The target was cytidylate kinase from the DPANN group.

Target sequence: MYDKTIIIFGFSGSGKSTSANEVGKTLKLRVVHPSSILRNIIEKKEVDTKHTTHNEGFWESREGMKMFMDRLNEKVPPDVISDRIILREAEKGNVVIDSWSLPWIARKGIKIYLKADITTRAKRVAARDGISYESALNAVRIKDKETRRLFKKVYGFDIKMDLKVFDSIISTDGKSRKEVIGEIINVIGINKVSGKSHTL

Starting nanobody, numbered sequentially along the chain: QVQLVETGGGLVQAGGSLRLSCAASGNTFTFKYMGWFRQAPGKQRELVAAISNGGITEYADSVKGRFTISRDNTKGSVYLQMNSLKPEDTAVYYCAAVEIGSGGIALNYWGRGTQVTVSS

Here is the predicted structure of the unmutated complex.
């Protein structure tokens, strides 16, 4: 049986975390979310893949804020330590990971970019955060620009331009969740069977 | 690009007050966390106070009751009102801000620091 490592990338509001959860459910794979791993790293706990989605409220709490801010002084940023753990999980196989860095730093895995137009992403962020569309659009623009700058500085690649690493780029605009999941699973099936030359 | 700039440091007598301000240039989005750190000579930099975008606050025990952190989310600024200052509050004070970038990666920003000196 082939070890499956599925890496799902997307900008904020692309639906990558939801898609990772649904793909994991459909294919009976573990799901690893980087945000869940960060808390465990800061607390020096083992990664708990069973609880990857249940920690979101912690970072809104006073305790979460204090924990994160206390660690800001450490020489090795928590995000870099998270990369090492996430890479180890990717090497284990039978996993879906919604990660920003992994498409460029992992040697293995089926790498899928969920692309959404900035207006679609801003609408989703506005609804999620209970803010106006204009505020969400402005925030998304700035966060994308700053994140792109950070990745170029820290890793040396351009998350908008260096897209050759992806096995597929799937537009989510105007598609249902079911349609997007079906496209992801189709990509996984193609890459599982052929390995290399299926597109030529 | 986003930069944090501190103002309001200086020399003050023990028992006095200072107000530190920090503003983000080149940015209008709301940081998830903002805060103040300080570093006395020969010591590690320590968290003094933090505040979330929703107004939740945290203070170091040594400053609780004397310092008050606040923020203006519209301006992207954070403030530290420091009352009843003691010589042991002497340090370089650093502004810090955290935002969750696209895809969940943390974007961390530091100011250059401002000197606070409390004379006896």

All structures and effects on binding were computational predictions, not measurements.

## Variant 1: position 106

The swap p.Ala106Lys replaced a CDR3 alanine that rested against target Phe68 and hydrogen-bonded through its backbone to target Asp79. It was predicted to be strongly deleterious, and the starting design remained the baseline. No reliable binding mode emerged, perhaps because a long, charged side chain could not fit beside the aromatic ring.

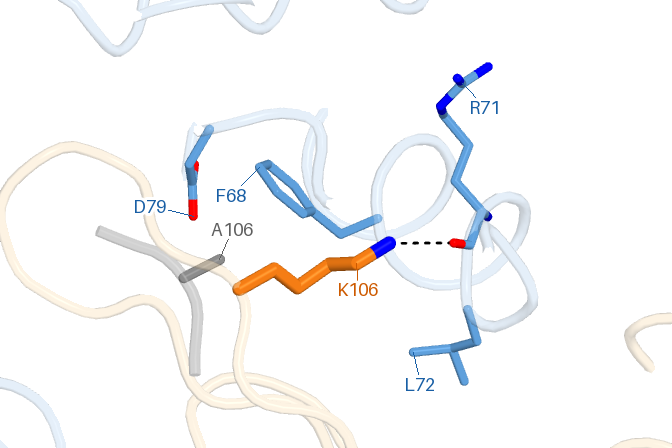
The p.Ala106Lys swap near target Phe68, Arg71, Leu72 and Asp79, with the old side chain gray, the new one orange and target residues blue. These views use one predicted model apiece and draw its polar contacts as dashes; a bond that most other predictions lack is treated as absent in the text.

## Variant 2: position 33

In CDR1, p.Tyr33Gly removed a tyrosine that lay against target Met65, Phe68 and Met69 and hydrogen-bonded to the backbone of target Trp59. The variant came out far behind in the prediction and was dropped. Its placement was uncertain, probably because glycine could neither cover the hydrophobic patch nor supply the side-chain hydrogen bond.

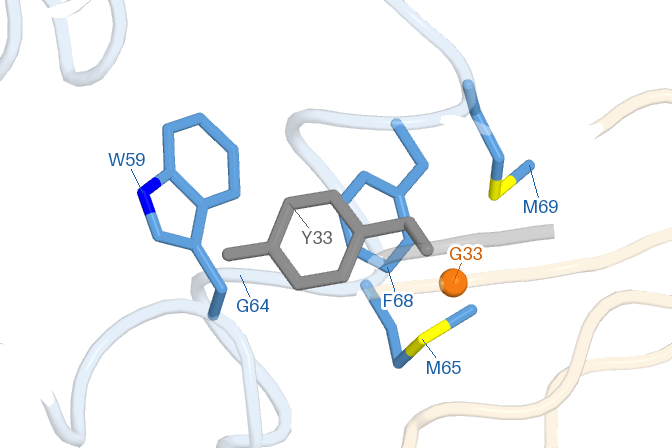
The p.Tyr33Gly swap near target Trp59, Met65, Phe68 and Met69.

## Variant 3: positions 50 and 102

In p.Ala50Ser/p.Ser102Asp, the original CDR2 alanine touched target Met65 and Met69, and the CDR3 serine made a backbone hydrogen bond to target Trp100. The pair was predicted to be beneficial and became the baseline. Ser50 kept both methionine contacts, while Asp102 traded the hydrogen bond for contact with target Ser12 and a salt bridge to target Arg128. Charge pairing was a plausible cause, but neither swap was tried alone.

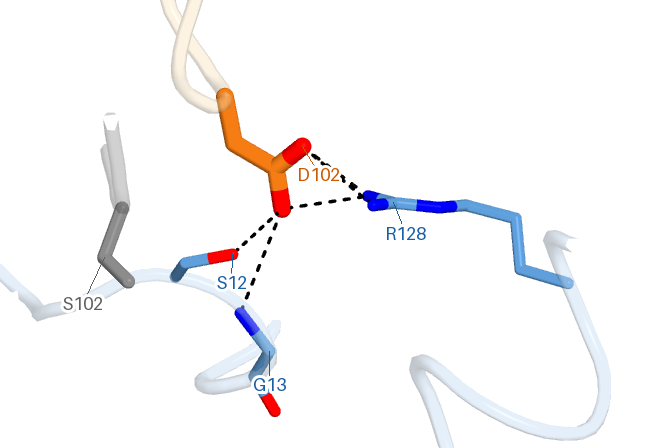
An overlay of p.Ser102Asp near target Ser12, Gly13 and Arg128.

## Variant 4: positions 103 and 107

Both swaps in p.Gly103His/p.Leu107Arg fell in CDR3, where the glycine grazed target Lys16 and Ser35 and the leucine leaned on target Lys143 and Glu146. The predicted effect was strongly negative, so the baseline stood. The complex could not be modelled confidently. Histidine may have crowded the loop, or arginine may have been repelled by target Lys143.

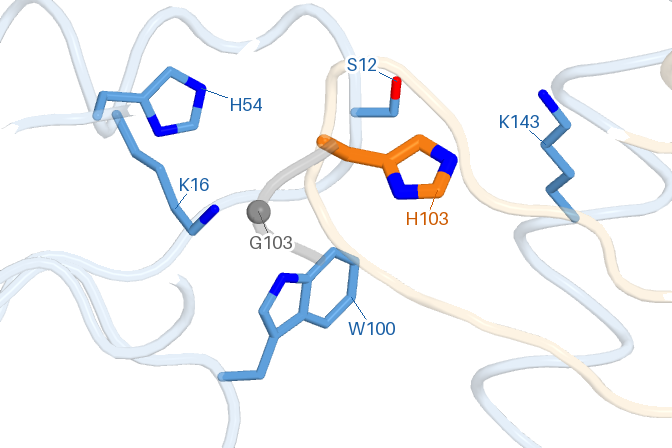
An overlay of p.Gly103His near target Ser12, Lys16, His54, Trp100 and Lys143.

## Variant 5: position 58

The CDR2 swap p.Glu58Thr replaced a glutamate that formed a salt bridge with target Arg62 and touched target Met65 and Lys66. It was predicted to be neutral and was not kept. Of those partners, threonine contacted only Arg62, without the charge pairing. The salt bridge thus seemed dispensable, although small contact gains elsewhere may have compensated.

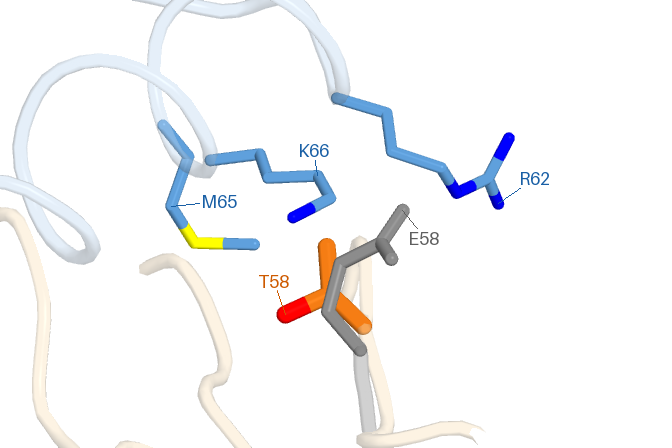
The p.Glu58Thr swap near target Arg62, Met65 and Lys66.

## Variant 6: position 101

With p.Gly101Leu, a side chain was added at a CDR3 position that had no consistent target contact. The variant was predicted to bind more tightly and became the baseline. Leu101 nestled against target Trp100 and Thr147, while binder Leu107 shifted from target Lys143 toward Leu150. The added hydrocarbon probably filled unused space, and replacing glycine may also have steadied the loop.

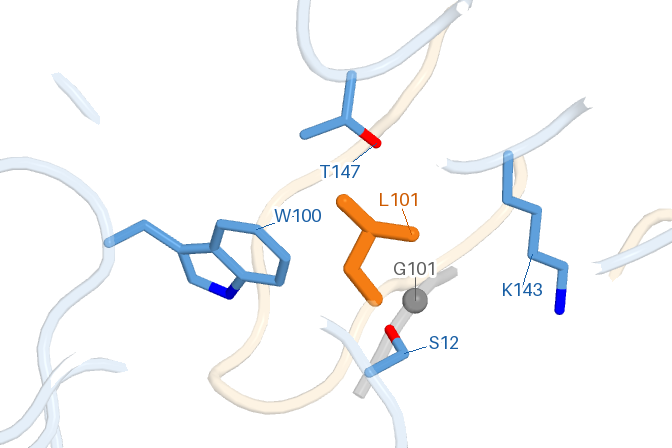
The p.Gly101Leu swap near target Ser12, Trp100, Lys143 and Thr147.

## Variant 7: position 105

The swap p.Ile105Trp enlarged a CDR3 residue that touched target Asp79, Trp100 and Phe151. It came out ahead in the prediction and was carried forward. Trp105 kept those partners and also reached target Leu150, Val154 and Tyr155. Its broad ring likely filled this largely hydrophobic pocket more completely than isoleucine had.

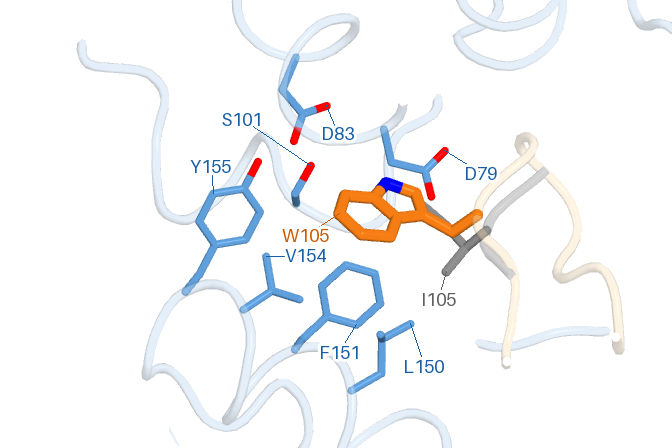
The p.Ile105Trp swap near target Asp79, Leu150, Phe151, Val154 and Tyr155.

## Variant 8: position 52

In CDR2, p.Ser52Ala took the hydroxyl from a serine that only brushed target Met65. The predicted effect was negligible, and the baseline was retained. Alanine made the same marginal contact, suggesting that the hydroxyl had contributed little.

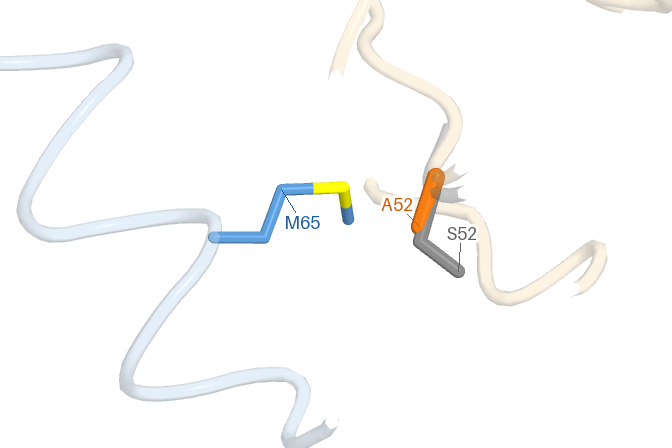
The p.Ser52Ala swap near target Met65.

## Variant 9: position 34

The CDR1 swap p.Met34Phe replaced a methionine that scarcely reached target Met69. The variant came out level in the prediction and was set aside. Phenylalanine was just as peripheral, probably because this position usually points into the nanobody's own core.

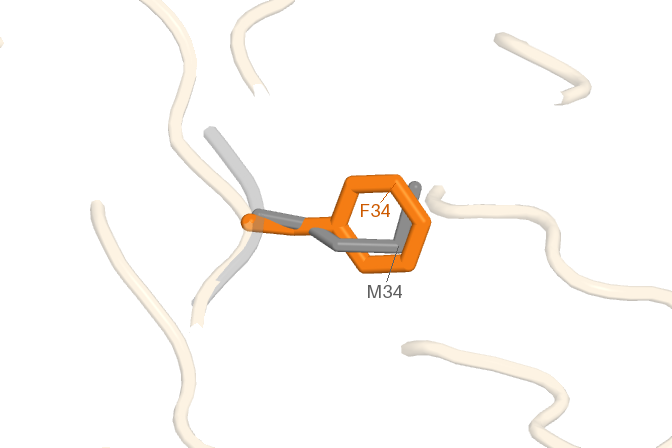
The p.Met34Phe swap, with no target residue close enough to be drawn.

## Variant 10: position 107

The swap p.Leu107Val shortened a CDR3 leucine that lay against target Glu146 and Leu150. The variant was predicted to bind much more weakly and was discarded. Valine still touched Glu146 but no longer reached Leu150, and binder Val2 and Thr28 lost contacts with target Glu146 and Ala139, respectively. Leucine's reach may have helped seat the binder along this helix.

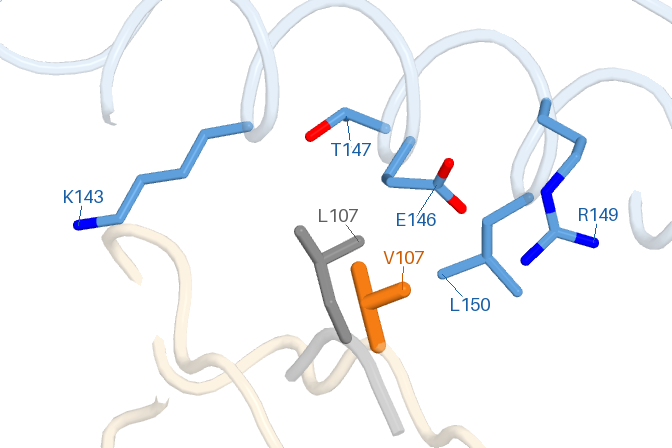
The p.Leu107Val swap near target Lys143, Glu146, Thr147, Arg149 and Leu150.

## Variant 11: positions 29 and 33

Two CDR1 aromatics were replaced in p.Phe29Leu/p.Tyr33Glu. The phenylalanine had rested on target Ile142 and Lys143, and the tyrosine had covered target Met65, Phe68 and Met69 while bonding to the target Trp59 backbone. The pair was predicted to be strongly deleterious and was not adopted. No dependable complex was obtained. Putting a charge on the hydrophobic patch was a likely cause, although the smaller residue at 29 may have contributed.

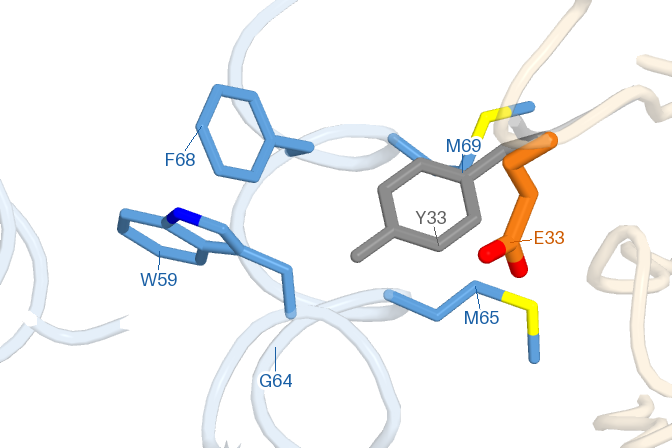
An overlay of p.Tyr33Glu near target Trp59, Met65, Phe68 and Met69.

## Variant 12: position 108

In CDR3, p.Asn108Ser trimmed an asparagine that touched target Leu72. It was predicted to be neutral, leaving the baseline in place. Serine only skimmed Leu72, but binder Phe37, Val98 and Trp110 also contacted that residue, which may explain the tolerance.

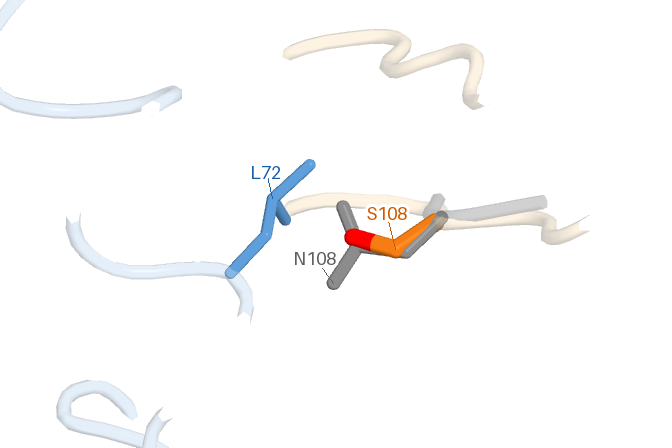
The p.Asn108Ser swap near target Leu72.

## Variant 13: positions 33 and 107

The variant p.Tyr33Thr/p.Leu107Ile altered the CDR1 tyrosine on the patch around target Phe68 and the CDR3 leucine against target Glu146 and Leu150. It came out far behind in the prediction and was dropped. Its binding mode was unresolved. Threonine was probably too short to replace the ring, and isoleucine branches near the backbone as valine does, so either swap could have been responsible.

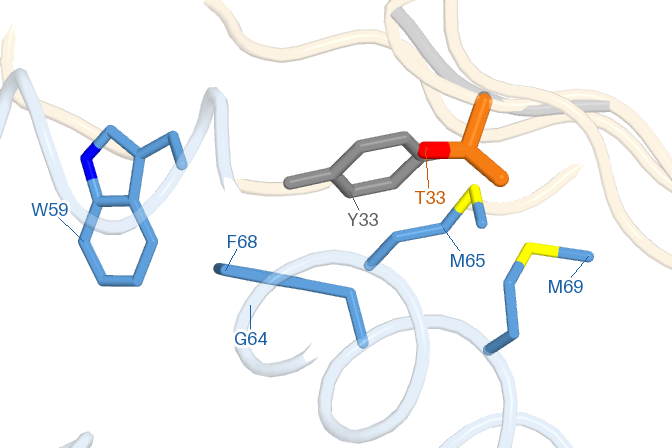
An overlay of p.Tyr33Thr near target Trp59, Met65, Phe68 and Met69.

## Variant 14: position 32

The CDR1 swap p.Lys32Trp replaced a lysine that formed a salt bridge with target Glu60. Binding was predicted to be much weaker, and the lysine was kept. Tryptophan lay against Glu60 but could not balance its charge. Unlike the salt bridge at binder position 58, this one appeared important, although the ring's bulk may also have mattered.

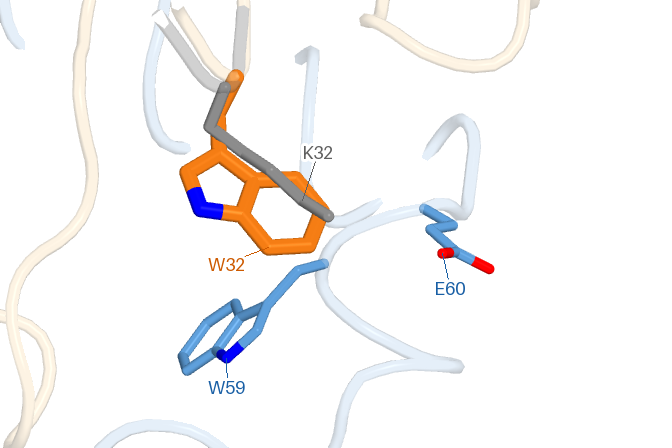
The p.Lys32Trp swap near target Trp59 and Glu60.

## Variant 15: positions 29 and 58

In p.Phe29Pro/p.Glu58Arg, the original CDR1 phenylalanine contacted target Ile142 and Lys143, and the CDR2 glutamate paired with target Arg62. The predicted effect was strongly negative, and the baseline was unchanged. The binder could not be placed reliably. Proline may have distorted CDR1 while removing its aromatic contact, or arginine may have repelled target Arg62; the two effects could not be separated.

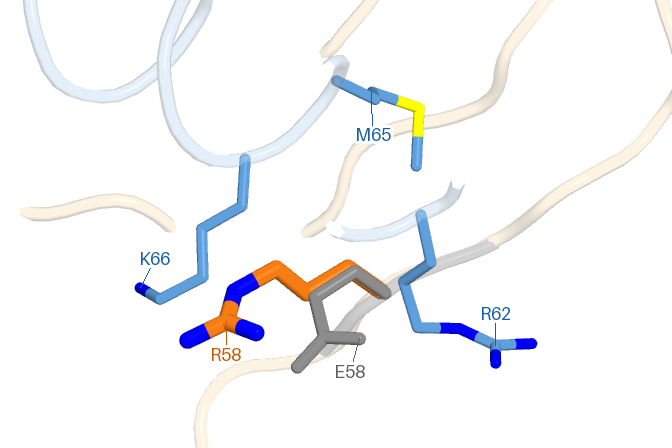
An overlay of p.Glu58Arg near target Arg62, Met65 and Lys66.

## Variant 16: position 57

The swap p.Thr57Tyr enlarged a CDR2 residue whose backbone hydrogen-bonded to target Arg62. It was predicted to be neutral and was not carried forward. Tyrosine preserved the bond and added no contact, as expected for an interaction made by the main chain.

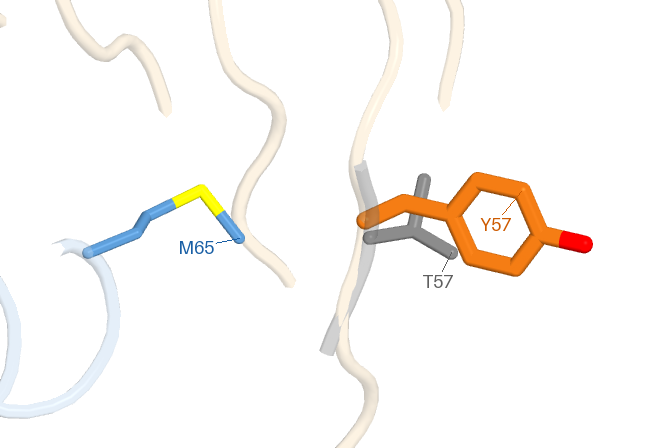
The p.Thr57Tyr swap near target Met65.

## Variant 17: position 109

In CDR3, p.Tyr109Lys replaced a tyrosine that both lay against and hydrogen-bonded to target Glu146. The variant was predicted to bind more weakly and was discarded. Lysine formed a salt bridge with Glu146 but sat near the positively charged target Arg149, and binder Thr28 lost its contacts with target Ala139 and Ile142. Repulsion and lost packing probably outweighed the new charge pair.

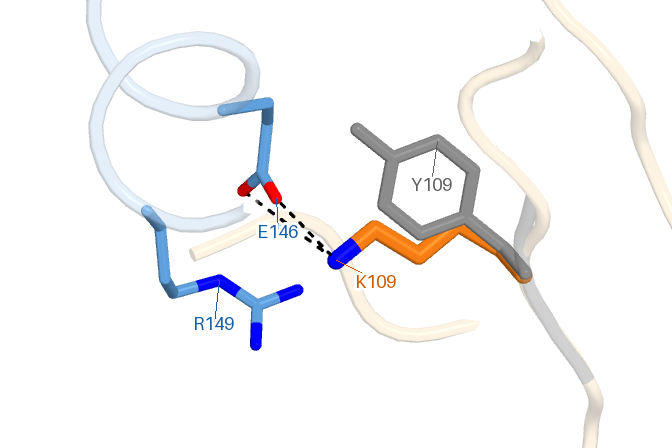
The p.Tyr109Lys swap near target Glu146 and Arg149.

## What the predictions favored

The best design was variant 7, carrying p.Ala50Ser/p.Gly101Leu/p.Ser102Asp/p.Ile105Trp. It came out far ahead of the starting nanobody in the prediction, with a confidently modelled interface.

Final sequence: QVQLVETGGGLVQAGGSLRLSCAASGNTFTFKYMGWFRQAPGKQRELVASISNGGITEYADSVKGRFTISRDNTKGSVYLQMNSLKPEDTAVYYCAAVEILDGGWALNYWGRGTQVTVSS

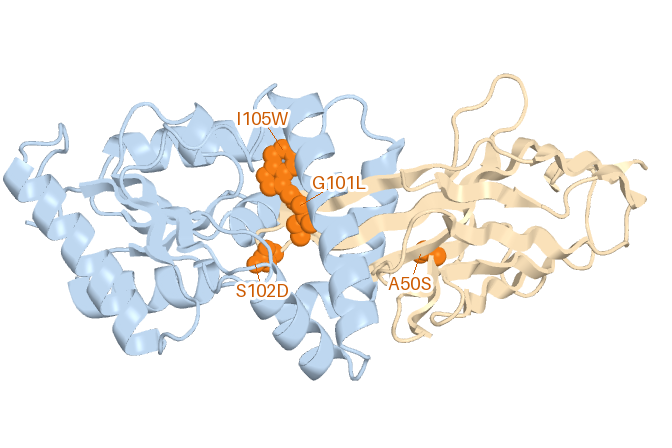
The whole final complex, with the target pale blue, the binder pale orange and side chains that differ from the start shown as orange spheres.

The predictions favored large hydrophobic side chains where CDR3 had room: Leu101 against target Trp100 and Thr147, and Trp105 in the pocket around target Phe151. Binder Asp102, whose salt bridge in the final model was with target Lys16, suited its basic surroundings, though its benefit was never separated from that of Ser50.

They also favored keeping binder Tyr33 on the patch of target Met65, Phe68 and Met69, a positive Lys32 opposite target Glu60, a small Ala106 beside target Phe68, Leu107 reaching target Leu150, and Tyr109 against target Glu146. Binder Phe29 and Gly103 were changed only within unfavorable pairs, so the case for keeping them was less certain. Binder positions 34, 52, 57, 58 and 108 each tolerated a single swap without predicted gain.

The changes to avoid, by these predictions, were stripping the ring from binder position 33, shortening 107, exchanging the charge at 32 for bulk, and placing lysine at 106 or 109, where a nearby acidic target residue was not enough to make it favorable.